Side chain changes in a nanobody against a RusA family endodeoxyribonuclease

The surface this nanobody covers is made mostly of loops, with a stretch of helix at one edge, and it mixes aromatic and aliphatic side chains with polar and charged ones. It belongs to a RusA family crossover junction endodeoxyribonuclease from Alphaproteobacteria.

Target sequence: MWPELPIEFNVVGTPVSAQSKNTRAKAEWQEKVLAAAQSEVGYERWALMEERLSVSMYYFPQDPMPGDVDNIVKLTLDALAPNIYTEDHLIDRILVQRFNPEVSFSFADPSDTLVEAMTIGSPVLYVCIDEAPLRDLAQ

Starting nanobody: EVQLVESGGGLVQPGRSLTLSCAASGSISDTDIMGWYRQAPGKQRELVAALKGDETKYADSVKGRFTISRDNAKNSIYLQMNSLRPEDTALYYCARNIFGVRNGRYWGQGTQVTVSS

Numbering is sequential along each chain and follows no antibody scheme. At the start, the binder's CDR1 and CDR2 loops cover target residues Y43 to E50, while CDR3 reaches target Q30, P82, N83 and T86. All structures and outcomes here come from computation, and none from experiment. Each mutant is compared with the template, the best design so far, and every change is in the binder.

Problem: How does A50->Y + K57->I + V101->I compare with the starting template?

Solution: The calculation disfavors it. In the template, A50 sits against target W46 and M49, K57 forms a salt bridge with target E50, and the V101 backbone hydrogen bonds to target N83. The mutant cannot be placed reliably. Crowding by tyrosine and loss of the charge pair are both plausible causes.

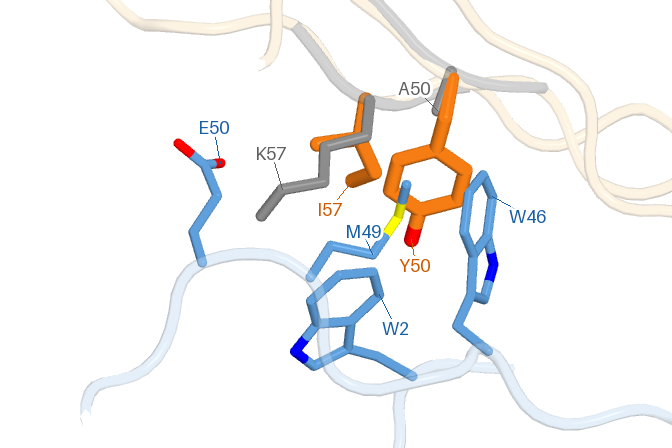
K57->I + A50->Y overlaid on the template's pose, with old side chains in gray, new ones in orange, and target W2, W46, M49 and E50 in blue. Dashes in these pictures mark polar contacts in a single prediction; the description keeps to bonds found in a majority of the models.

Problem: What does E55->H + R105->K do?

Solution: Predicted affinity is lower. Binder E55 hydrogen bonds to target W46 and the backbone of target M1, while R105 lies against target P82 and T86. The new contacts are uncertain, but histidine may be unable to reproduce the bonds made by the carboxylate.

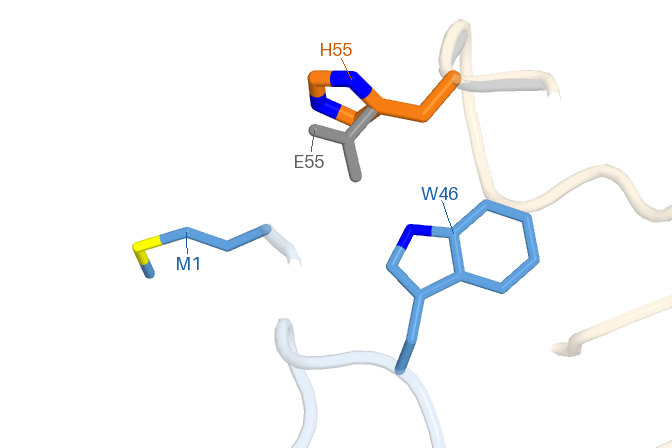
E55->H overlaid on the template's pose, beside target M1 and W46.

Problem: How does I33->F + G100->S fare?

Solution: By the model, this mutant is less likely to bind. I33 nestles among target W46, A47 and M49, and the G100 backbone bonds to target N83. No dependable structure emerges. A rigid ring may fit poorly at position 33, or serine may restrict a backbone shape that glycine allows.

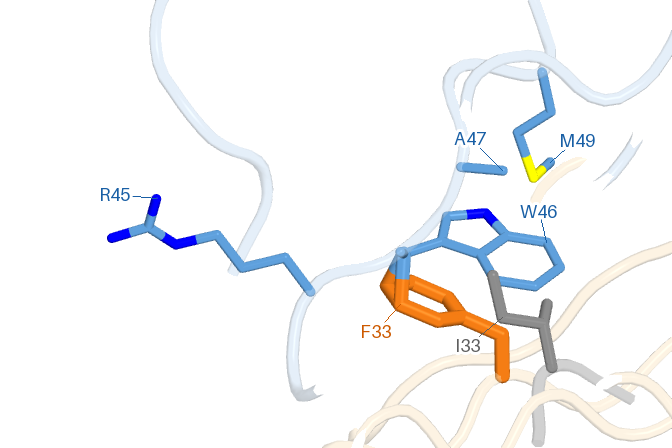
I33->F with target R45, W46, A47 and M49.

Problem: What follows from K52->M + N97->I + R105->L?

Solution: The modelled interface improves, and this mutant becomes the template. M52 stays against target R45 and W46 but loses lysine's hydrogen bond to the target Y43 backbone. I97 trades a hydrogen bond to the target P82 backbone for packing against target P82 and T86, and L105 meets target P82 and E87. Binder F99 loses contact with target N83. Nonpolar side chains around the proline ring may outweigh these losses, though no change is tested alone.

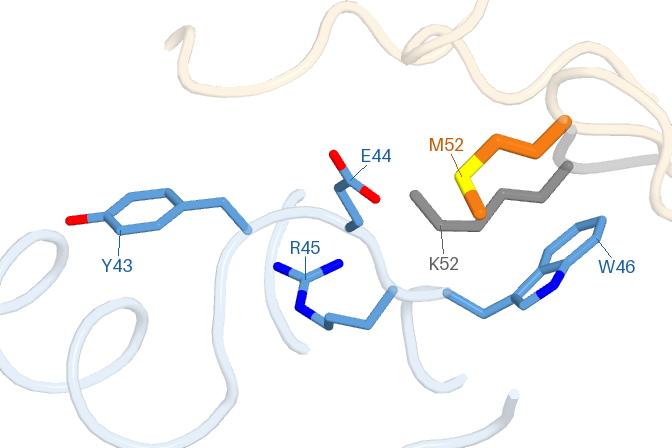
K52->M with target Y43, E44, R45 and W46.

Problem: What is the effect of R102->E + L105->Q?

Solution: The modelled interaction gets much weaker. In the template, R102 hydrogen bonds to target Q30 and touches target A79, while L105 covers target P82. The mutant's position is unresolved. Glutamate shortens the side chain and reverses its charge, and glutamine puts a polar group by the proline, so either could be responsible.

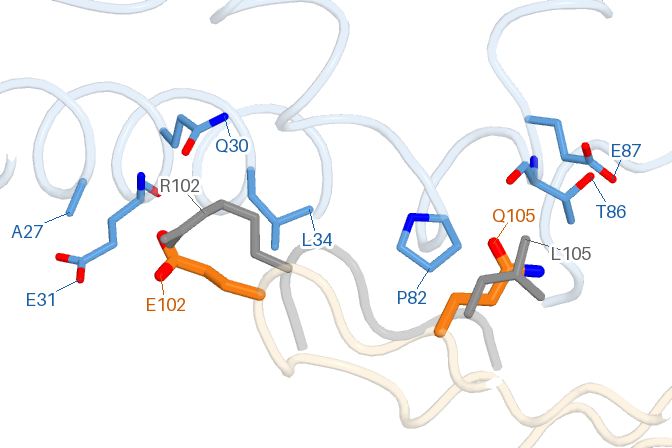
R102->E + L105->Q with target residues including Q30, E31, P82 and E87.

Problem: Where does T56->I + N103->W stand against the template?

Solution: It is strongly disfavored by the calculation. T56 only grazes target W46, and N103 only brushes target D78, A81 and P82. These slight contacts do not explain the result, and the mutant has no trustworthy structure, although tryptophan may simply be too large here.

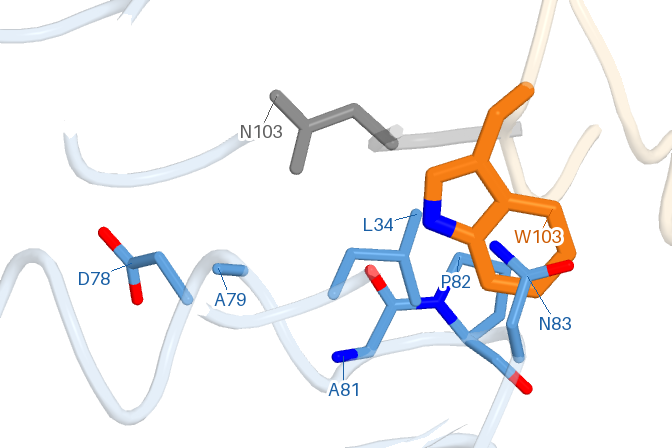
N103->W overlaid on the template's pose, near target D78, A81 and P82.

Problem: What happens with I33->L + I97->T + R102->K?

Solution: Predicted affinity drops. L33 keeps target W46 and M49 but loses target A47. T97 keeps target P82 but no longer reaches target T86, and K102 lacks arginine's hydrogen bond to target Q30. Each change resembles the residue it replaces in shape or chemistry, yet each gives up a contact, and the losses may add up.

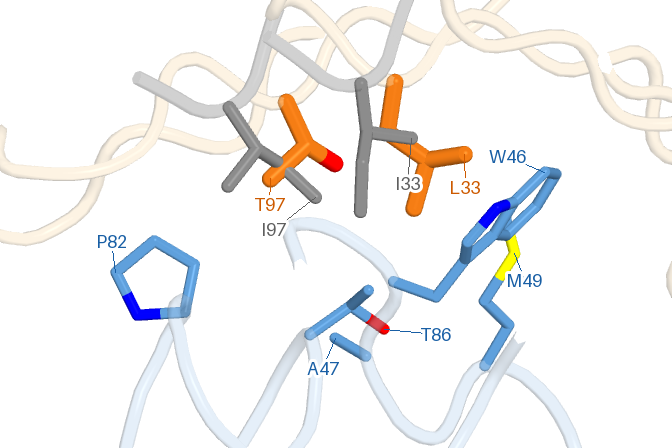
I33->L + I97->T with target W46, A47, M49, P82 and T86.

Problem: How does the model judge E55->Y + N103->W + L105->F?

Solution: It finds the mutant far less likely to bind, and cannot settle on a placement. Aromatic rings replace E55, which bonds to target M1 and W46, and N103 and L105, both near target P82. Lost hydrogen bonds or excess bulk could be the cause. Both mutants carrying W103 fare very poorly, which casts suspicion on it without isolating it.

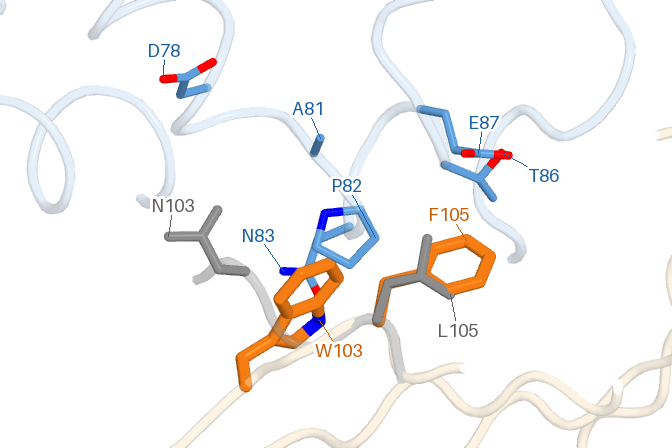
N103->W + L105->F overlaid on the template's pose, near target A81, P82, T86 and E87.

Problem: What comes of E55->V + I98->N?

Solution: The modelled interface deteriorates sharply, leaving the new contacts unknown. Valine's side chain cannot make the hydrogen bonds that E55 forms with target M1 and W46, which is a likely cost. I98 has only a glancing contact with target N83, so any effect there may act through the shape of CDR3.

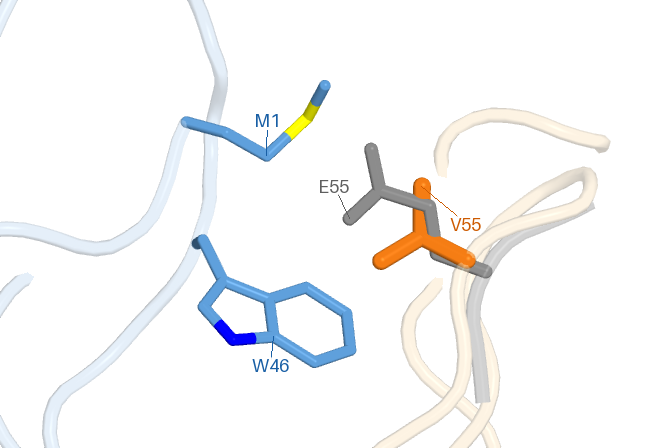
E55->V with target M1 and W46.

Problem: What does L51->I + M52->K do?

Solution: Predicted affinity is higher, and both changes pass into the template. The returning lysine again hydrogen bonds to the target Y43 backbone and lies along target E44, R45 and W46. Position 51 hardly meets target W46 with either side chain. The contacts point to lysine, whose long stem packs while its tip donates a hydrogen bond, but I51 could contribute indirectly.

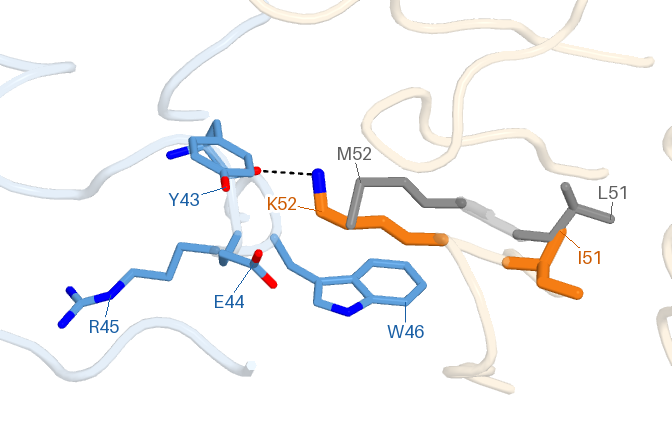
M52->K + L51->I with target Y43, E44, R45 and W46.

Problem: How does K52->V + I97->H fare?

Solution: The calculation disfavors it heavily and gives no reliable arrangement. Valine has neither the reach of K52 along the target loop nor an amine for the target Y43 backbone. Histidine puts a polar ring where I97 fits against target P82 and T86. The mutant probably disturbs both patches at once.

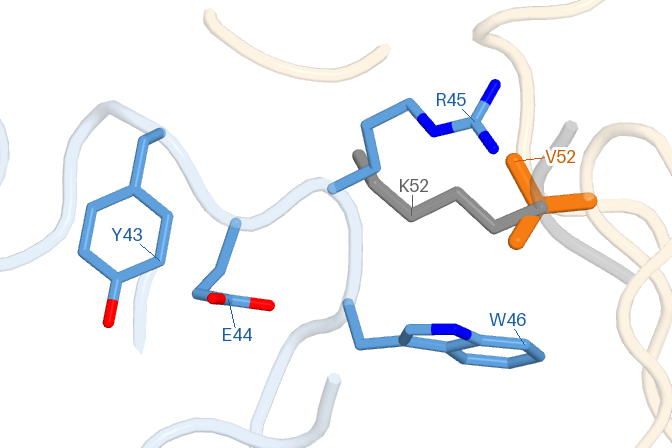
K52->V with target Y43, E44, R45 and W46.

Problem: What is the result of I97->Y + G100->N + G104->L?

Solution: Predicted affinity is much lower. In the template, I97 rests on target P82 and T86, the G100 backbone bonds to target N83, and G104 skims target P82. The mutant's geometry is uncertain, but every change adds bulk, and replacing both glycines may keep CDR3 from adopting its shape.

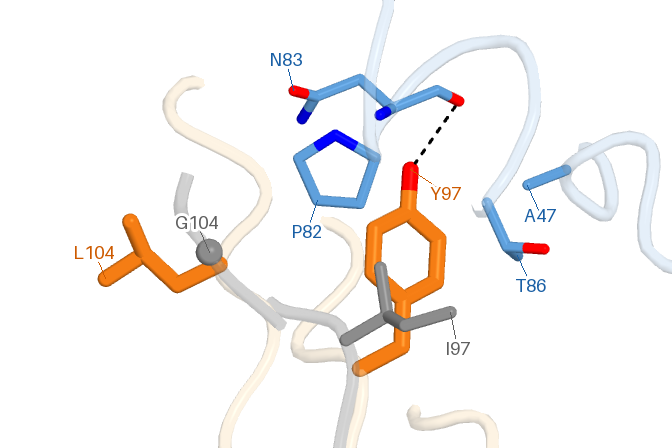
I97->Y + G104->L with target A47, P82, N83 and T86.

Problem: How does I97->V + R102->Y compare with the template?

Solution: The modelled interaction gets weaker. V97 still touches target P82 but falls short of target T86. Y102 keeps a hydrogen bond to target Q30 and contacts target A79 in place of target L34. Valine thus loses the same contact as threonine did, suggesting that isoleucine's extra carbon matters, though tyrosine may share the blame.

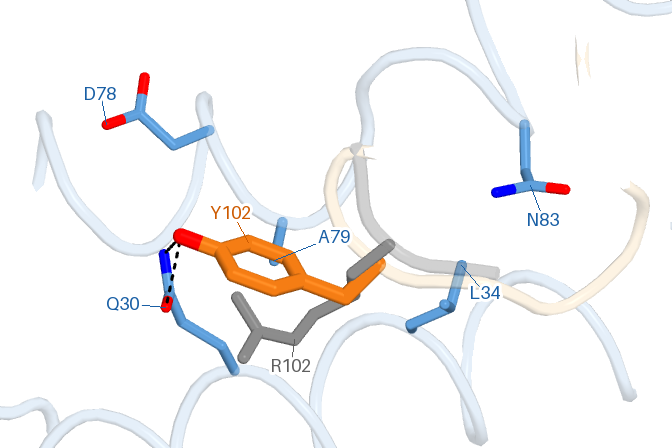
R102->Y with target Q30, L34, D78, A79 and N83.

Problem: What happens with I51->T + L105->E?

Solution: Binding is less likely, by the model. T51 remains marginal to target W46, and E105 keeps target P82 but loses target E87. A carboxylate near that target glutamate may be repelled, and threonine could also alter packing within the binder.

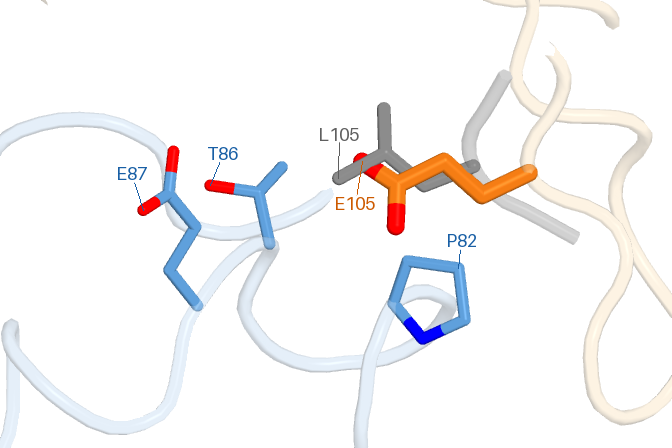
L105->E with target P82, T86 and E87.

Problem: What is the effect of F99->I + N103->D?

Solution: The calculation favors this mutant, which becomes the template. F99 lies against target Q38, G42 and Y43, whereas the smaller I99 keeps only target Y43. D103, like the asparagine before it, just brushes target A81 and P82, and binder L105 loses its contact with target E87. These contacts do not explain the gain.

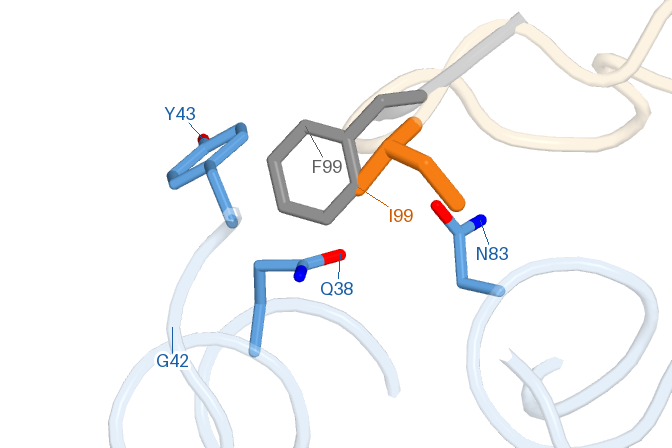
F99->I with target Q38, G42, Y43 and N83.

Problem: What follows from K52->L + I97->V?

Solution: The modelled interface deteriorates. L52 keeps target R45 and W46 but loses target E44 and the bond to the target Y43 backbone, and V97 again misses target T86. Elsewhere, I99 gains contact with target R45 and N83 while T31 leaves target Y43. The added packing apparently fails to make up for the losses.

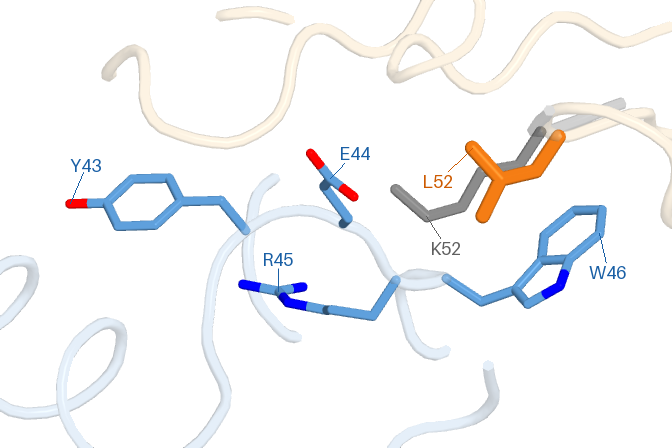
K52->L with target Y43, E44, R45 and W46.

Problem: How does T31->V + A50->L + I99->L fare?

Solution: Predicted affinity falls steeply, and the binder's placement is in doubt. In the template, T31 and I99 touch target Y43, and A50 faces target W46 and M49. Leucine may overfill the space at position 50, as suspected for tyrosine, but the changes beside target Y43 could matter too.

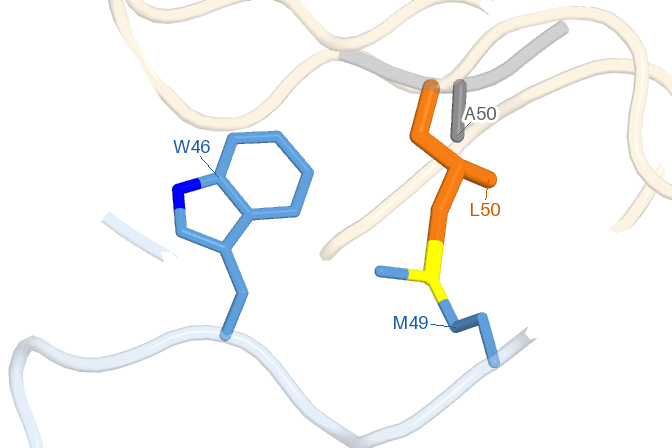
A50->L with target W46 and M49.

The best design overall is the template that results from F99->I + N103->D. It differs from the start by L51->I + N97->I + F99->I + N103->D + R105->L, its predicted affinity is much higher, and its interface is modelled with confidence.

Final nanobody: EVQLVESGGGLVQPGRSLTLSCAASGSISDTDIMGWYRQAPGKQRELVAAIKGDETKYADSVKGRFTISRDNAKNSIYLQMNSLRPEDTALYYCARIIIGVRDGLYWGQGTQVTVSS

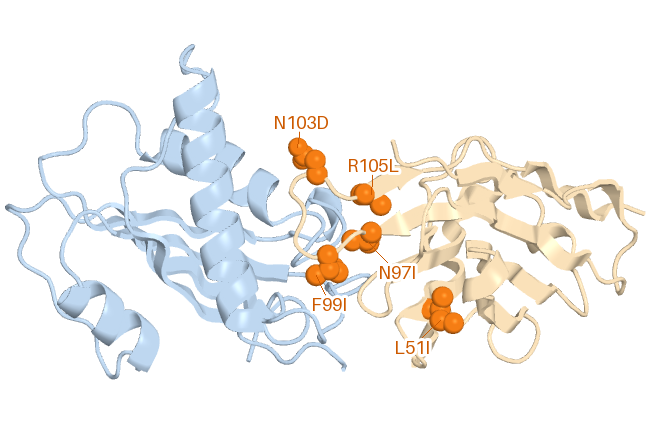
The whole final complex, with the target in pale blue, the binder in pale orange, and side chains that differ from the start as orange spheres.

The predictions favor a binder that fits closely around target W46 and M49, with isoleucine at 33, a small alanine at 50 and framework L47 alongside. Polar side chains border this patch: K52 bonds to the target Y43 backbone, E55 bonds to target M1 and W46, and K57 pairs with target E50. Binder T31 and I99 rest against target Y43.

Around target P82, the predictions favor medium aliphatic side chains, with isoleucine at 97 to reach target T86 as well, and leucine at 105. The backbone of G100 and V101 bonds to target N83, R102 bonds to target Q30, and the binder's framework R45 forms a salt bridge with target E87.

Because the changes come in groups, preferences at single positions remain inferences. With that caution, the calculations argue against bulky residues at 50 and 103, against shorter side chains or rings at 97, and against charged or polar residues at 105. They also favor keeping the CDR3 glycines and the hydrogen bonding side chains of K52, E55 and R102.